# Reading a nanobody interface on MoaD

An arginine on one strand of MoaD offers a binder both a positive charge and hydrogen-bond donors, with a phenylalanine close beside it. This target, a molybdopterin biosynthesis protein from the Azotobacter group, is paired here with a 119-residue nanobody. The structures are models, and every verdict on binding is a prediction from the modelled interface, not a measurement.

Target sequence: MPTLFVPAPFRKSVEDLSRLEVGAGSVSALLREVDTRYPGFNAQLHGPDGSVKKYIRIFVNGKDIKALDGMETALDTRDEVFIVSAMAGG

Starting nanobody: EVQLLESGGGLVQPGGSLRLSCAASGRSISSYLMAWFRQAPGKERELVSEIRTDGSTDYADSVKGRFTISRDNSKNTLYLQMNSLKPEDTAVYYCNALRVRPGSPHQYWGQGTLVTVSS

Structure prediction before any mutation:
Amino acid sequence: MPTLFVPAPFRKSVEDLSRLEVGAGSVSALLREVDTRYPGFNAQLHGPDGSVKKYIRIFVNGKDIKALDGMETALDTRDEVFIVSAMAGG
Amino acid sequence: EVQLLESGGGLVQPGGSLRLSCAASGRSISSYLMAWFRQAPGKERELVSEIRTDGSTDYADSVKGRFTISRDNSKNTLYLQMNSLKPEDTAVYYCNALRVRPGSPHQYWGQGTLVTVSS
Repeated sequence: MPTLFVPAPFRKSVEDLSRLEVGAGSVSALLREVDTRYPGFNAQLHGPDGSVKKYIRIFVNGKDIKALDGMETALDTRDEVFIVSAMAGG
Repeated sequence: EVQLLESGGGLVQPGGSLRLSCAASGRSISSYLMAWFRQAPGKERELVSEIRTDGSTDYADSVKGRFTISRDNSKNTLYLQMNSLKPEDTAVYYCNALRVRPGSPHQYWGQGTLVTVSS
């Protein structure tokens, strides 16, 4: 399963875990599954207009998803997904 | 450890230009994803531009065509050339260095430099 690395500001919503194994085929599917497991998680990533907050960056295996296929970036079993926040905690 | 120090901010009229510098020490910036962020009063910090280790760049839509990110690895310095400045560009500008790795991502911030565009 892909591994999601959670930045410190968001860990409270996922039982203080810094990483989660999440079965998903894309970044968008991964985030949806985490929100299903931990309701309210996606609300922290999105602004009132439903778009991802401007200080949030998402990486797959160290590459920004903006340089890949964005939210539809495909994930393999050993992929590492990082959420990085420009707010405190990184 | 990486230490980052921004300079070049100031007061400028609309339509003017500024060049921001971010001097890095401790480690070479060539191995980091380098970025400029900005934060206006009462607003969330936002990504302005980034330059990846391979030299490719990206820009927020609000600054495309006006701002240019660059770096000089021999001087260990990141730059932001800001042209056609608007009052909306008024903010504290922060240099950011990021290296993503499992466990403990290495993210470093400068203290910021204030840019004021008078209307």

Numbering runs sequentially along each chain, without an antibody scheme. Each mutant is built on the best design so far, the baseline, and compared with it. All replacements are in the nanobody.

## Q107L

Gln107 in CDR3 hydrogen-bonds to the backbone of the target's Ser85. What happens with leucine there?

Result: Predicted binding is sharply reduced, and the model finds no reliable pose. Leucine's side chain cannot form hydrogen bonds, which probably explains the loss.

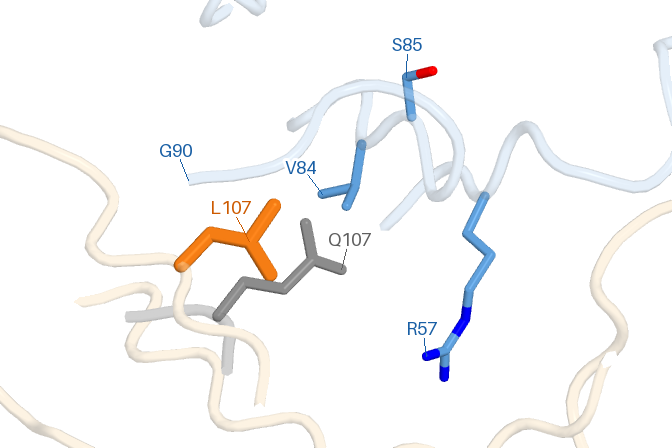
Q107L near the target's Arg57, Val84 and Ser85, with the old side chain gray, the new one orange and target residues blue. Only one of the repeated predictions is pictured each time, with dashes for its possible hydrogen bonds; only those that persist from model to model count as bonds in the text.

## L98F

Leu98 in CDR3 rests against the target's Phe59 and Val84. How does an aromatic ring fare?

Result: The modelled interface deteriorates badly, leaving the binding mode uncertain. Phenylalanine is still hydrophobic, so its size or flat shape is the likelier problem.

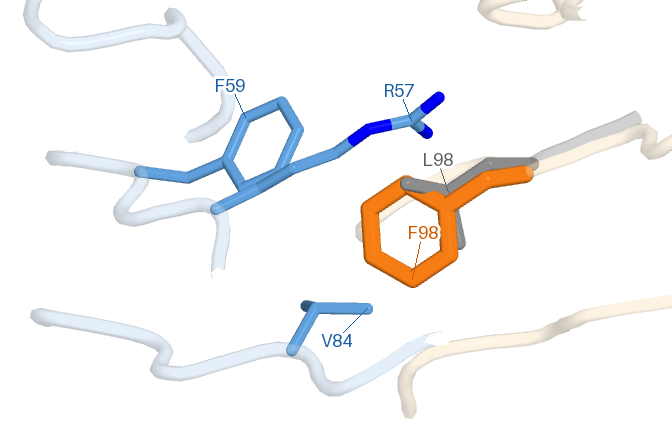
L98F beside the target's Arg57, Phe59 and Val84.

## Q107S

Can serine take over Gln107's hydrogen bond to the target's Ser85?

Result: This mutant is far inferior by the score and has no dependable pose. Serine is polar but may be too short to reach. Together with the leucine mutant, it suggests that both length and polarity matter.

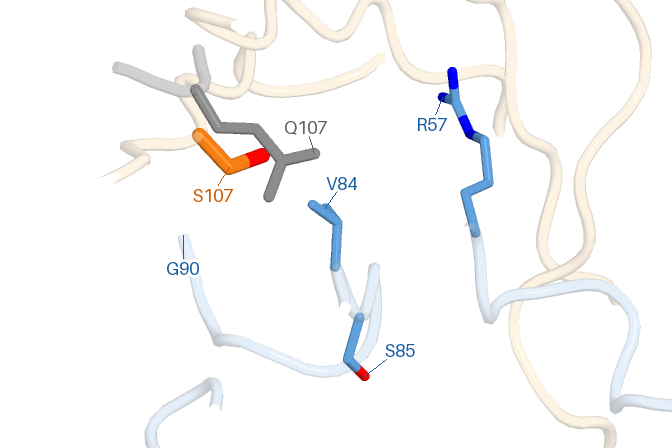
Q107S with the target's Arg57, Val84 and Ser85.

## E50W

Glu50 in CDR2 forms a salt bridge with the target's Arg57 but also lies near the like-charged Asp64. What does tryptophan do here?

Result: It is predicted to destabilize the complex severely, and no convincing pose emerges. The large indole ring may not fit among these charged side chains.

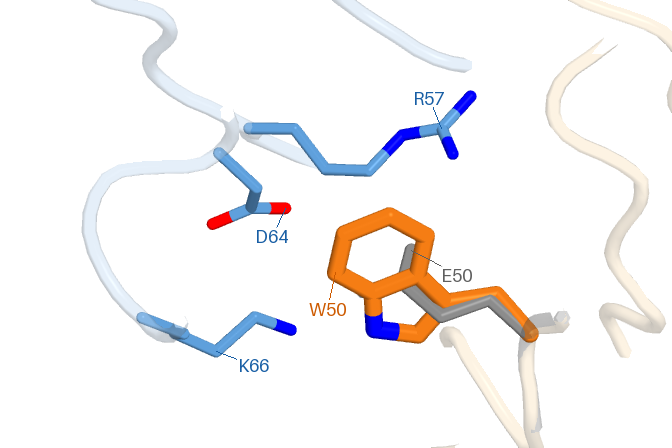
E50W, laid onto the baseline pose, near the target's Arg57, Asp64 and Lys66.

## L33I, N96R and L98V

Leu33 in CDR1 touches the target's Phe59, Asn96 in CDR3 hydrogen-bonds to Arg57, and Leu98 meets Phe59 and Val84. What if all three change?

Result: Expected affinity falls steeply, with no trustworthy pose. Arg96 could repel the target's Arg57, and valine could fall short of leucine's contacts, but the effects cannot be separated.

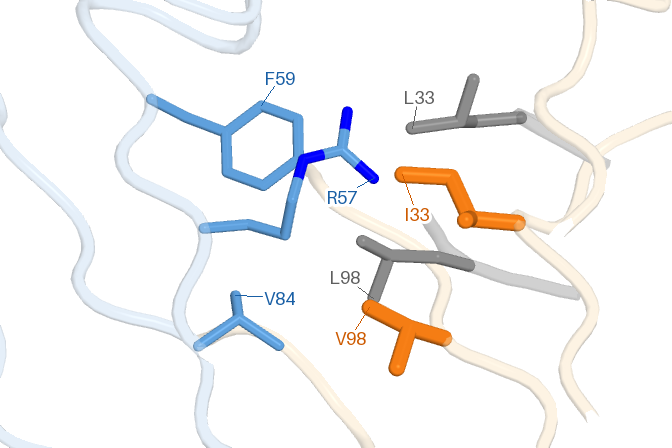
L98V and L33I by the target's Arg57, Phe59 and Val84.

## L33W and R101M

Leu33 lies against the target's Phe59, while Arg101 in CDR3 only grazes Phe82. How do tryptophan and methionine compare?

Result: Predicted binding is greatly reduced, and the nanobody cannot be placed with confidence. Crowding by Trp33 is plausible, though Met101 may contribute.

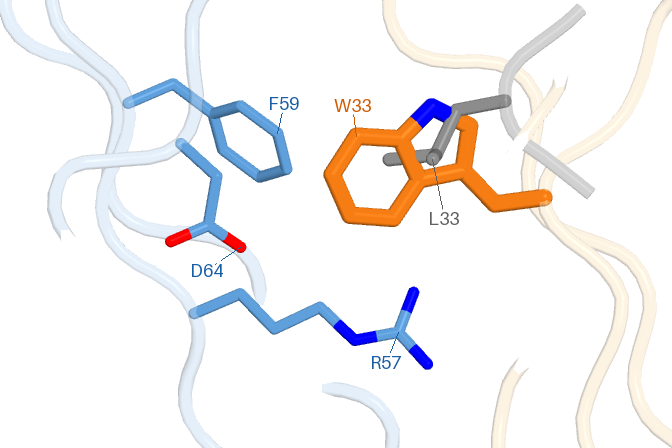
L33W near the target's Arg57, Phe59 and Asp64.

## L33P, L98R and P102A

Leu33 and Leu98 share the target's Phe59, and Pro102 in CDR3 brushes Glu80 and Phe82. What follows from replacing them together?

Result: The modelled interface deteriorates markedly, with no settled pose. Arg98 brings charge to a hydrophobic patch, and moving prolines may reshape the loops; either could be responsible.

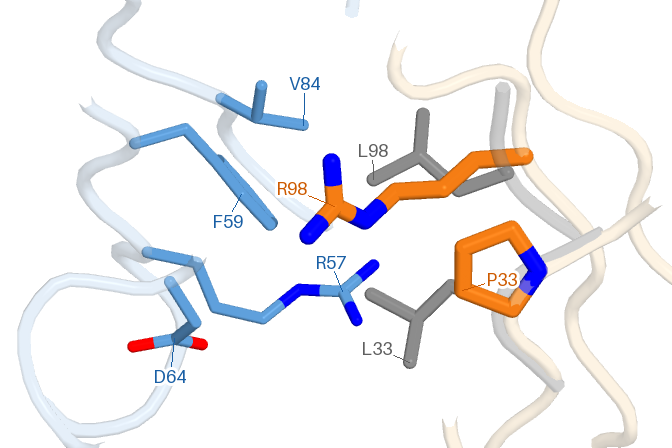
L98R and L33P, laid onto the baseline pose, with the target's Arg57, Phe59 and Val84.

## L33F and D58E

Leu33 contacts the target's Phe59, and Asp58 in CDR2 only just reaches Lys66. What do larger side chains of similar chemistry do?

Result: Predicted binding is essentially unchanged, so the baseline stays. Phe33 keeps the Phe59 contact, Glu58 lies against Lys66, and Gln107 now meets Val84. The extra contact brings no evident benefit.

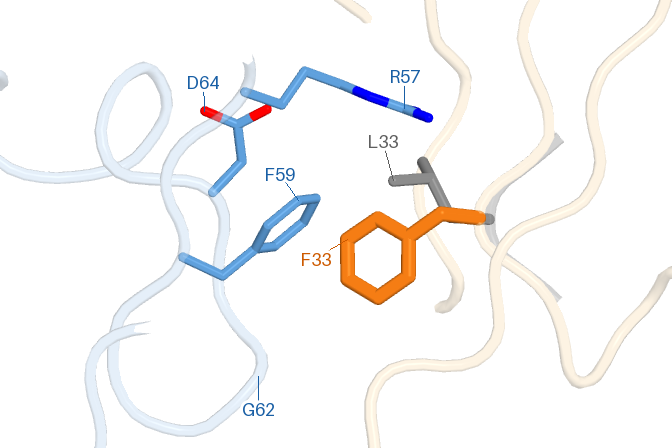
L33F beside the target's Phe59, Gly62 and Asp64.

## L98P and P102S

Leu98 covers the target's Phe59 and Val84, while Pro102 skims Glu80 and Phe82. What if CDR3 gains one proline and loses another?

Result: The pair is expected to reduce affinity drastically, and the pose is unresolved. Pro98 may distort the backbone and give up packing, although Ser102 is not tested alone.

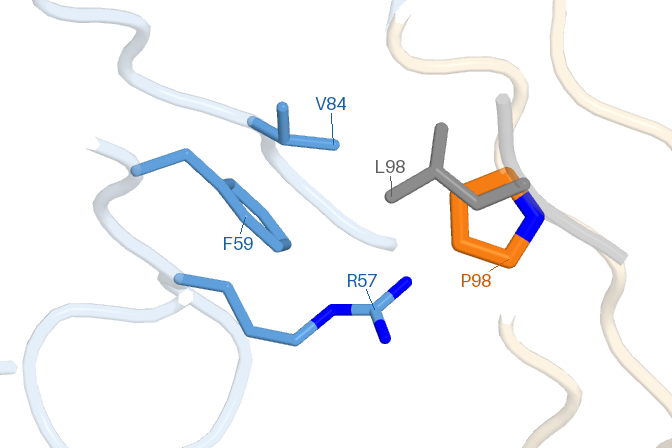
L98P, laid onto the baseline pose, near the target's Arg57, Phe59 and Val84.

## G103S and P105M

In CDR3, Gly103 scarcely touches the target's Phe5, and Pro105 sits against Phe82. What do serine and methionine change?

Result: Predicted binding is greatly improved, and both replacements enter the baseline. Ser103 packs against Phe5 and hydrogen-bonds to Glu80 through both side chain and backbone, while Met105 keeps the Phe82 contact. The new bonds probably anchor the loop, but the credit belongs to the pair.

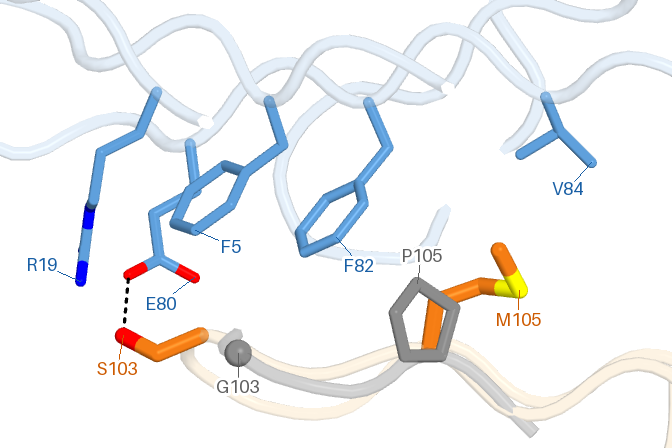
G103S and P105M, with the old binder laid onto the new pose, near the target's Phe5, Glu80 and Phe82.

## E50G

In this baseline, Glu50 forms salt bridges with the target's Arg57 and Lys66 and remains close to Asp64. What if its side chain is removed?

Result: The mutant is about level by the score and is not kept. Gly50 makes no lasting contact, but the nanobody's Arg52 now pairs with the target's Asp64, which its Asp58 also approaches. Gains and losses may cancel. Since glycine is tolerated, tryptophan's problem was probably bulk.

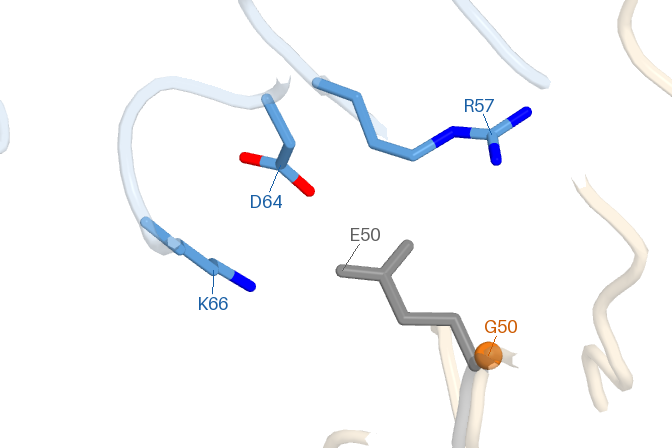
E50G with the target's Arg57, Asp64 and Lys66.

## R52D

Arg52 in CDR2 leans on the target's Ala67. What does reversing its charge do?

Result: The modelled interface improves, making this the baseline. Asp52 forms a salt bridge with the target's Lys63, as does the nanobody's Asp54. Replacing a positive charge with a negative one apparently lets this loop engage the lysine.

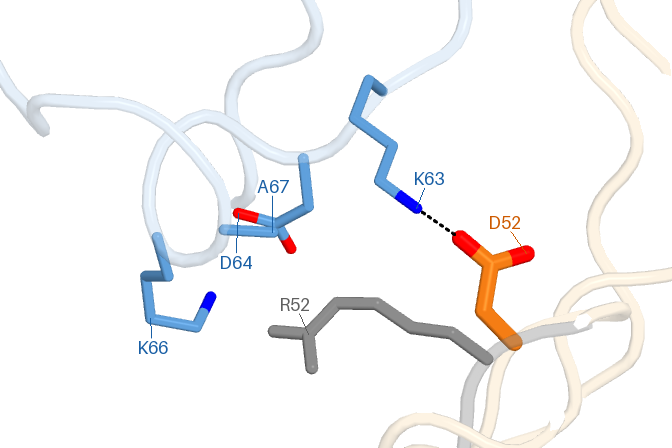
R52D near the target's Lys63, Asp64 and Ala67.

## L33D, D52R and M105I

Leu33 touches the target's Phe59, Asp52 pairs with Lys63, and Met105 meets Phe82. How does this triple mutant compare?

Result: It is predicted to destabilize the complex and is set aside. Asp33 nearly loses Phe59, while Ile105 contacts Phe82 and Val84. Arg52 pairs with Asp64, but both salt bridges to Lys63 disappear. Those lost bridges and the weaker Phe59 packing probably outweigh the gains.

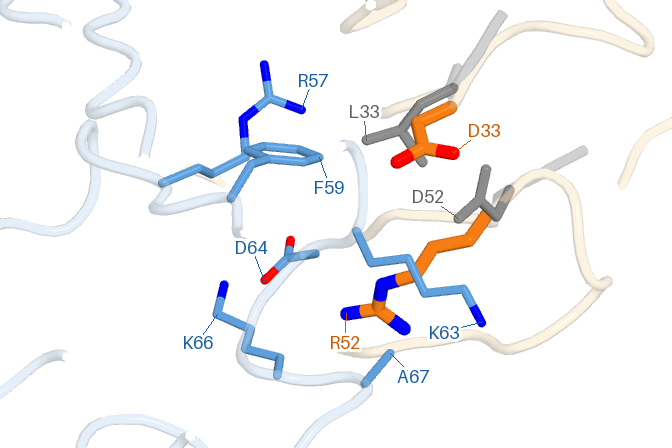
D52R and L33D with the target's Phe59, Lys63, Asp64 and Ala67.

## D58V, S103T and Q107L

Asp58 lies against the target's Lys66, Ser103 engages Phe5 and Glu80, and Gln107 now hydrogen-bonds to Arg57. What do less polar replacements do?

Result: Predicted binding is heavily reduced, with no credible pose. Q107L had a similar effect alone and may be enough to explain this, so little can be said about the other two.

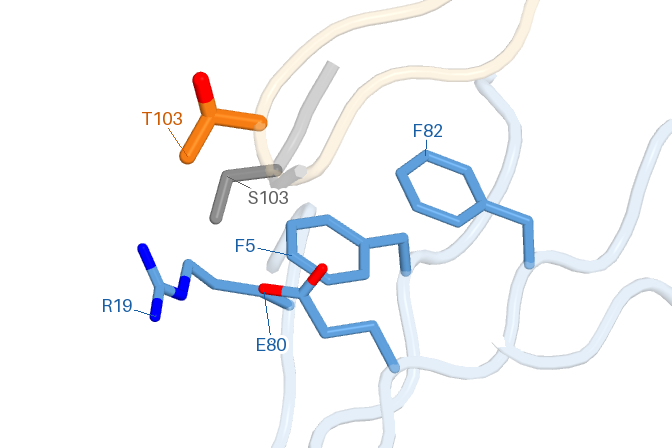
S103T near the target's Phe5, Glu80 and Phe82.

## L33I, R99E and H106T

Leu33 contacts the target's Phe59, while Arg99 and His106 in CDR3 have no consistent partner. What happens when they change together?

Result: The combination is expected to enhance affinity, and all three are carried forward. Ile33 stays on Phe59, and Glu99 and Thr106 make no stable contact. Met105 gains the target's Phe59 and Gln107 gains Val84, while Leu98 loses Val84 and Val100 loses Gly62 and Phe82. CDR3 seems to settle differently, but the contacts do not clearly explain the gain.

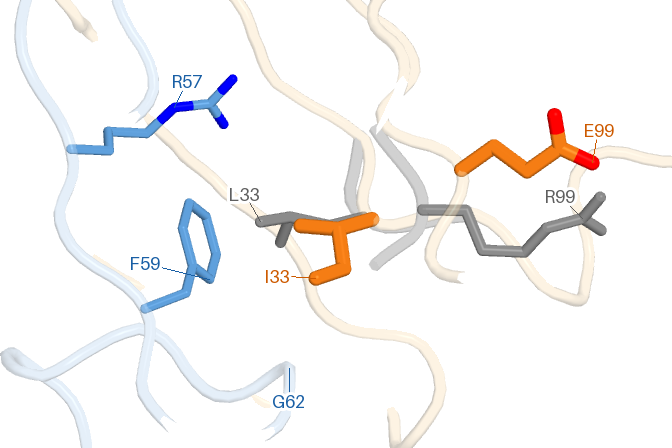
L33I and R99E with the target's Arg57, Phe59 and Gly62.

## D52E and S104D

Asp52 forms a salt bridge with the target's Lys63, and Ser104 in CDR3 lightly touches Phe82. How do glutamate and aspartate fare?

Result: The mutant is inferior by the score, so the baseline stands. Glu52 touches Lys63 and hydrogen-bonds to Asp64's backbone, but the salt bridge is gone. Asp104 still only grazes Phe82, Met105 gains Val84, and Ser103 loses its backbone bond to Glu80. Either lost interaction could account for the decline.

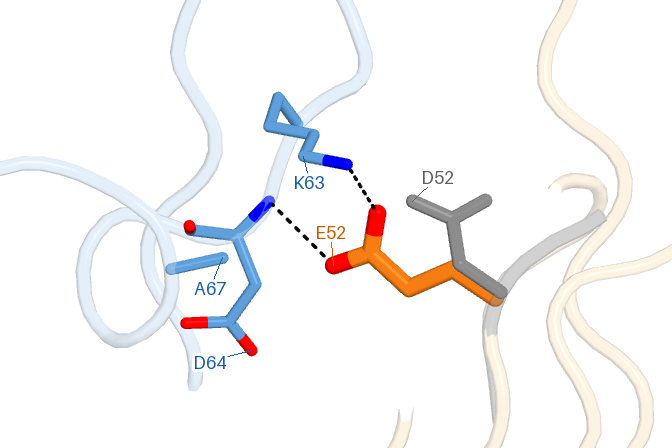
D52E beside the target's Lys63, Asp64 and Ala67.

## The best design

The best design carries L33I, R52D, R99E, G103S, P105M and H106T. Its predicted binding is far better than at the start, and its interface is modelled with confidence.

Final nanobody: EVQLLESGGGLVQPGGSLRLSCAASGRSISSYIMAWFRQAPGKERELVSEIDTDGSTDYADSVKGRFTISRDNSKNTLYLQMNSLKPEDTAVYYCNALEVRPSSMTQYWGQGTLVTVSS

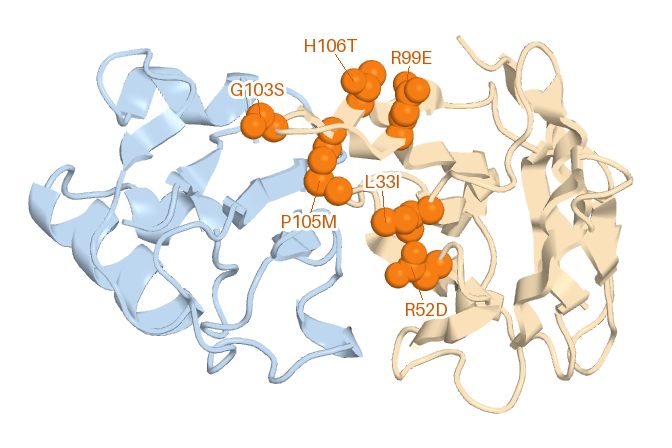
The final complex, with the target pale blue, the nanobody pale orange and side chains that differ from the start as orange spheres.

## What MoaD wants from a binder

The predictions favor hydrophobic side chains around the target's Phe59 and Phe82, supplied by Ile33, Leu98 and Met105. They also favor polar partners for Arg57: Asn96 and Gln107, the latter also reaching Ser85's backbone. Glu50 pairs with Arg57 too, but appears dispensable.

Elsewhere, the best models place Ser103 against the target's Phe5 and Glu80, and two aspartates, Asp52 and Asp54, at Lys63. Untested framework contacts complete the interface: Phe37 and Trp109 on Ala86, Glu44 on Tyr55, and Glu46 and Leu47 with Lys54.

The predictions argue against leucine or serine at nanobody position 107, tryptophan at 50, and arginine at 52. They also favor keeping Leu98, since every mutant that changed it fared far worse, although only phenylalanine was tested alone.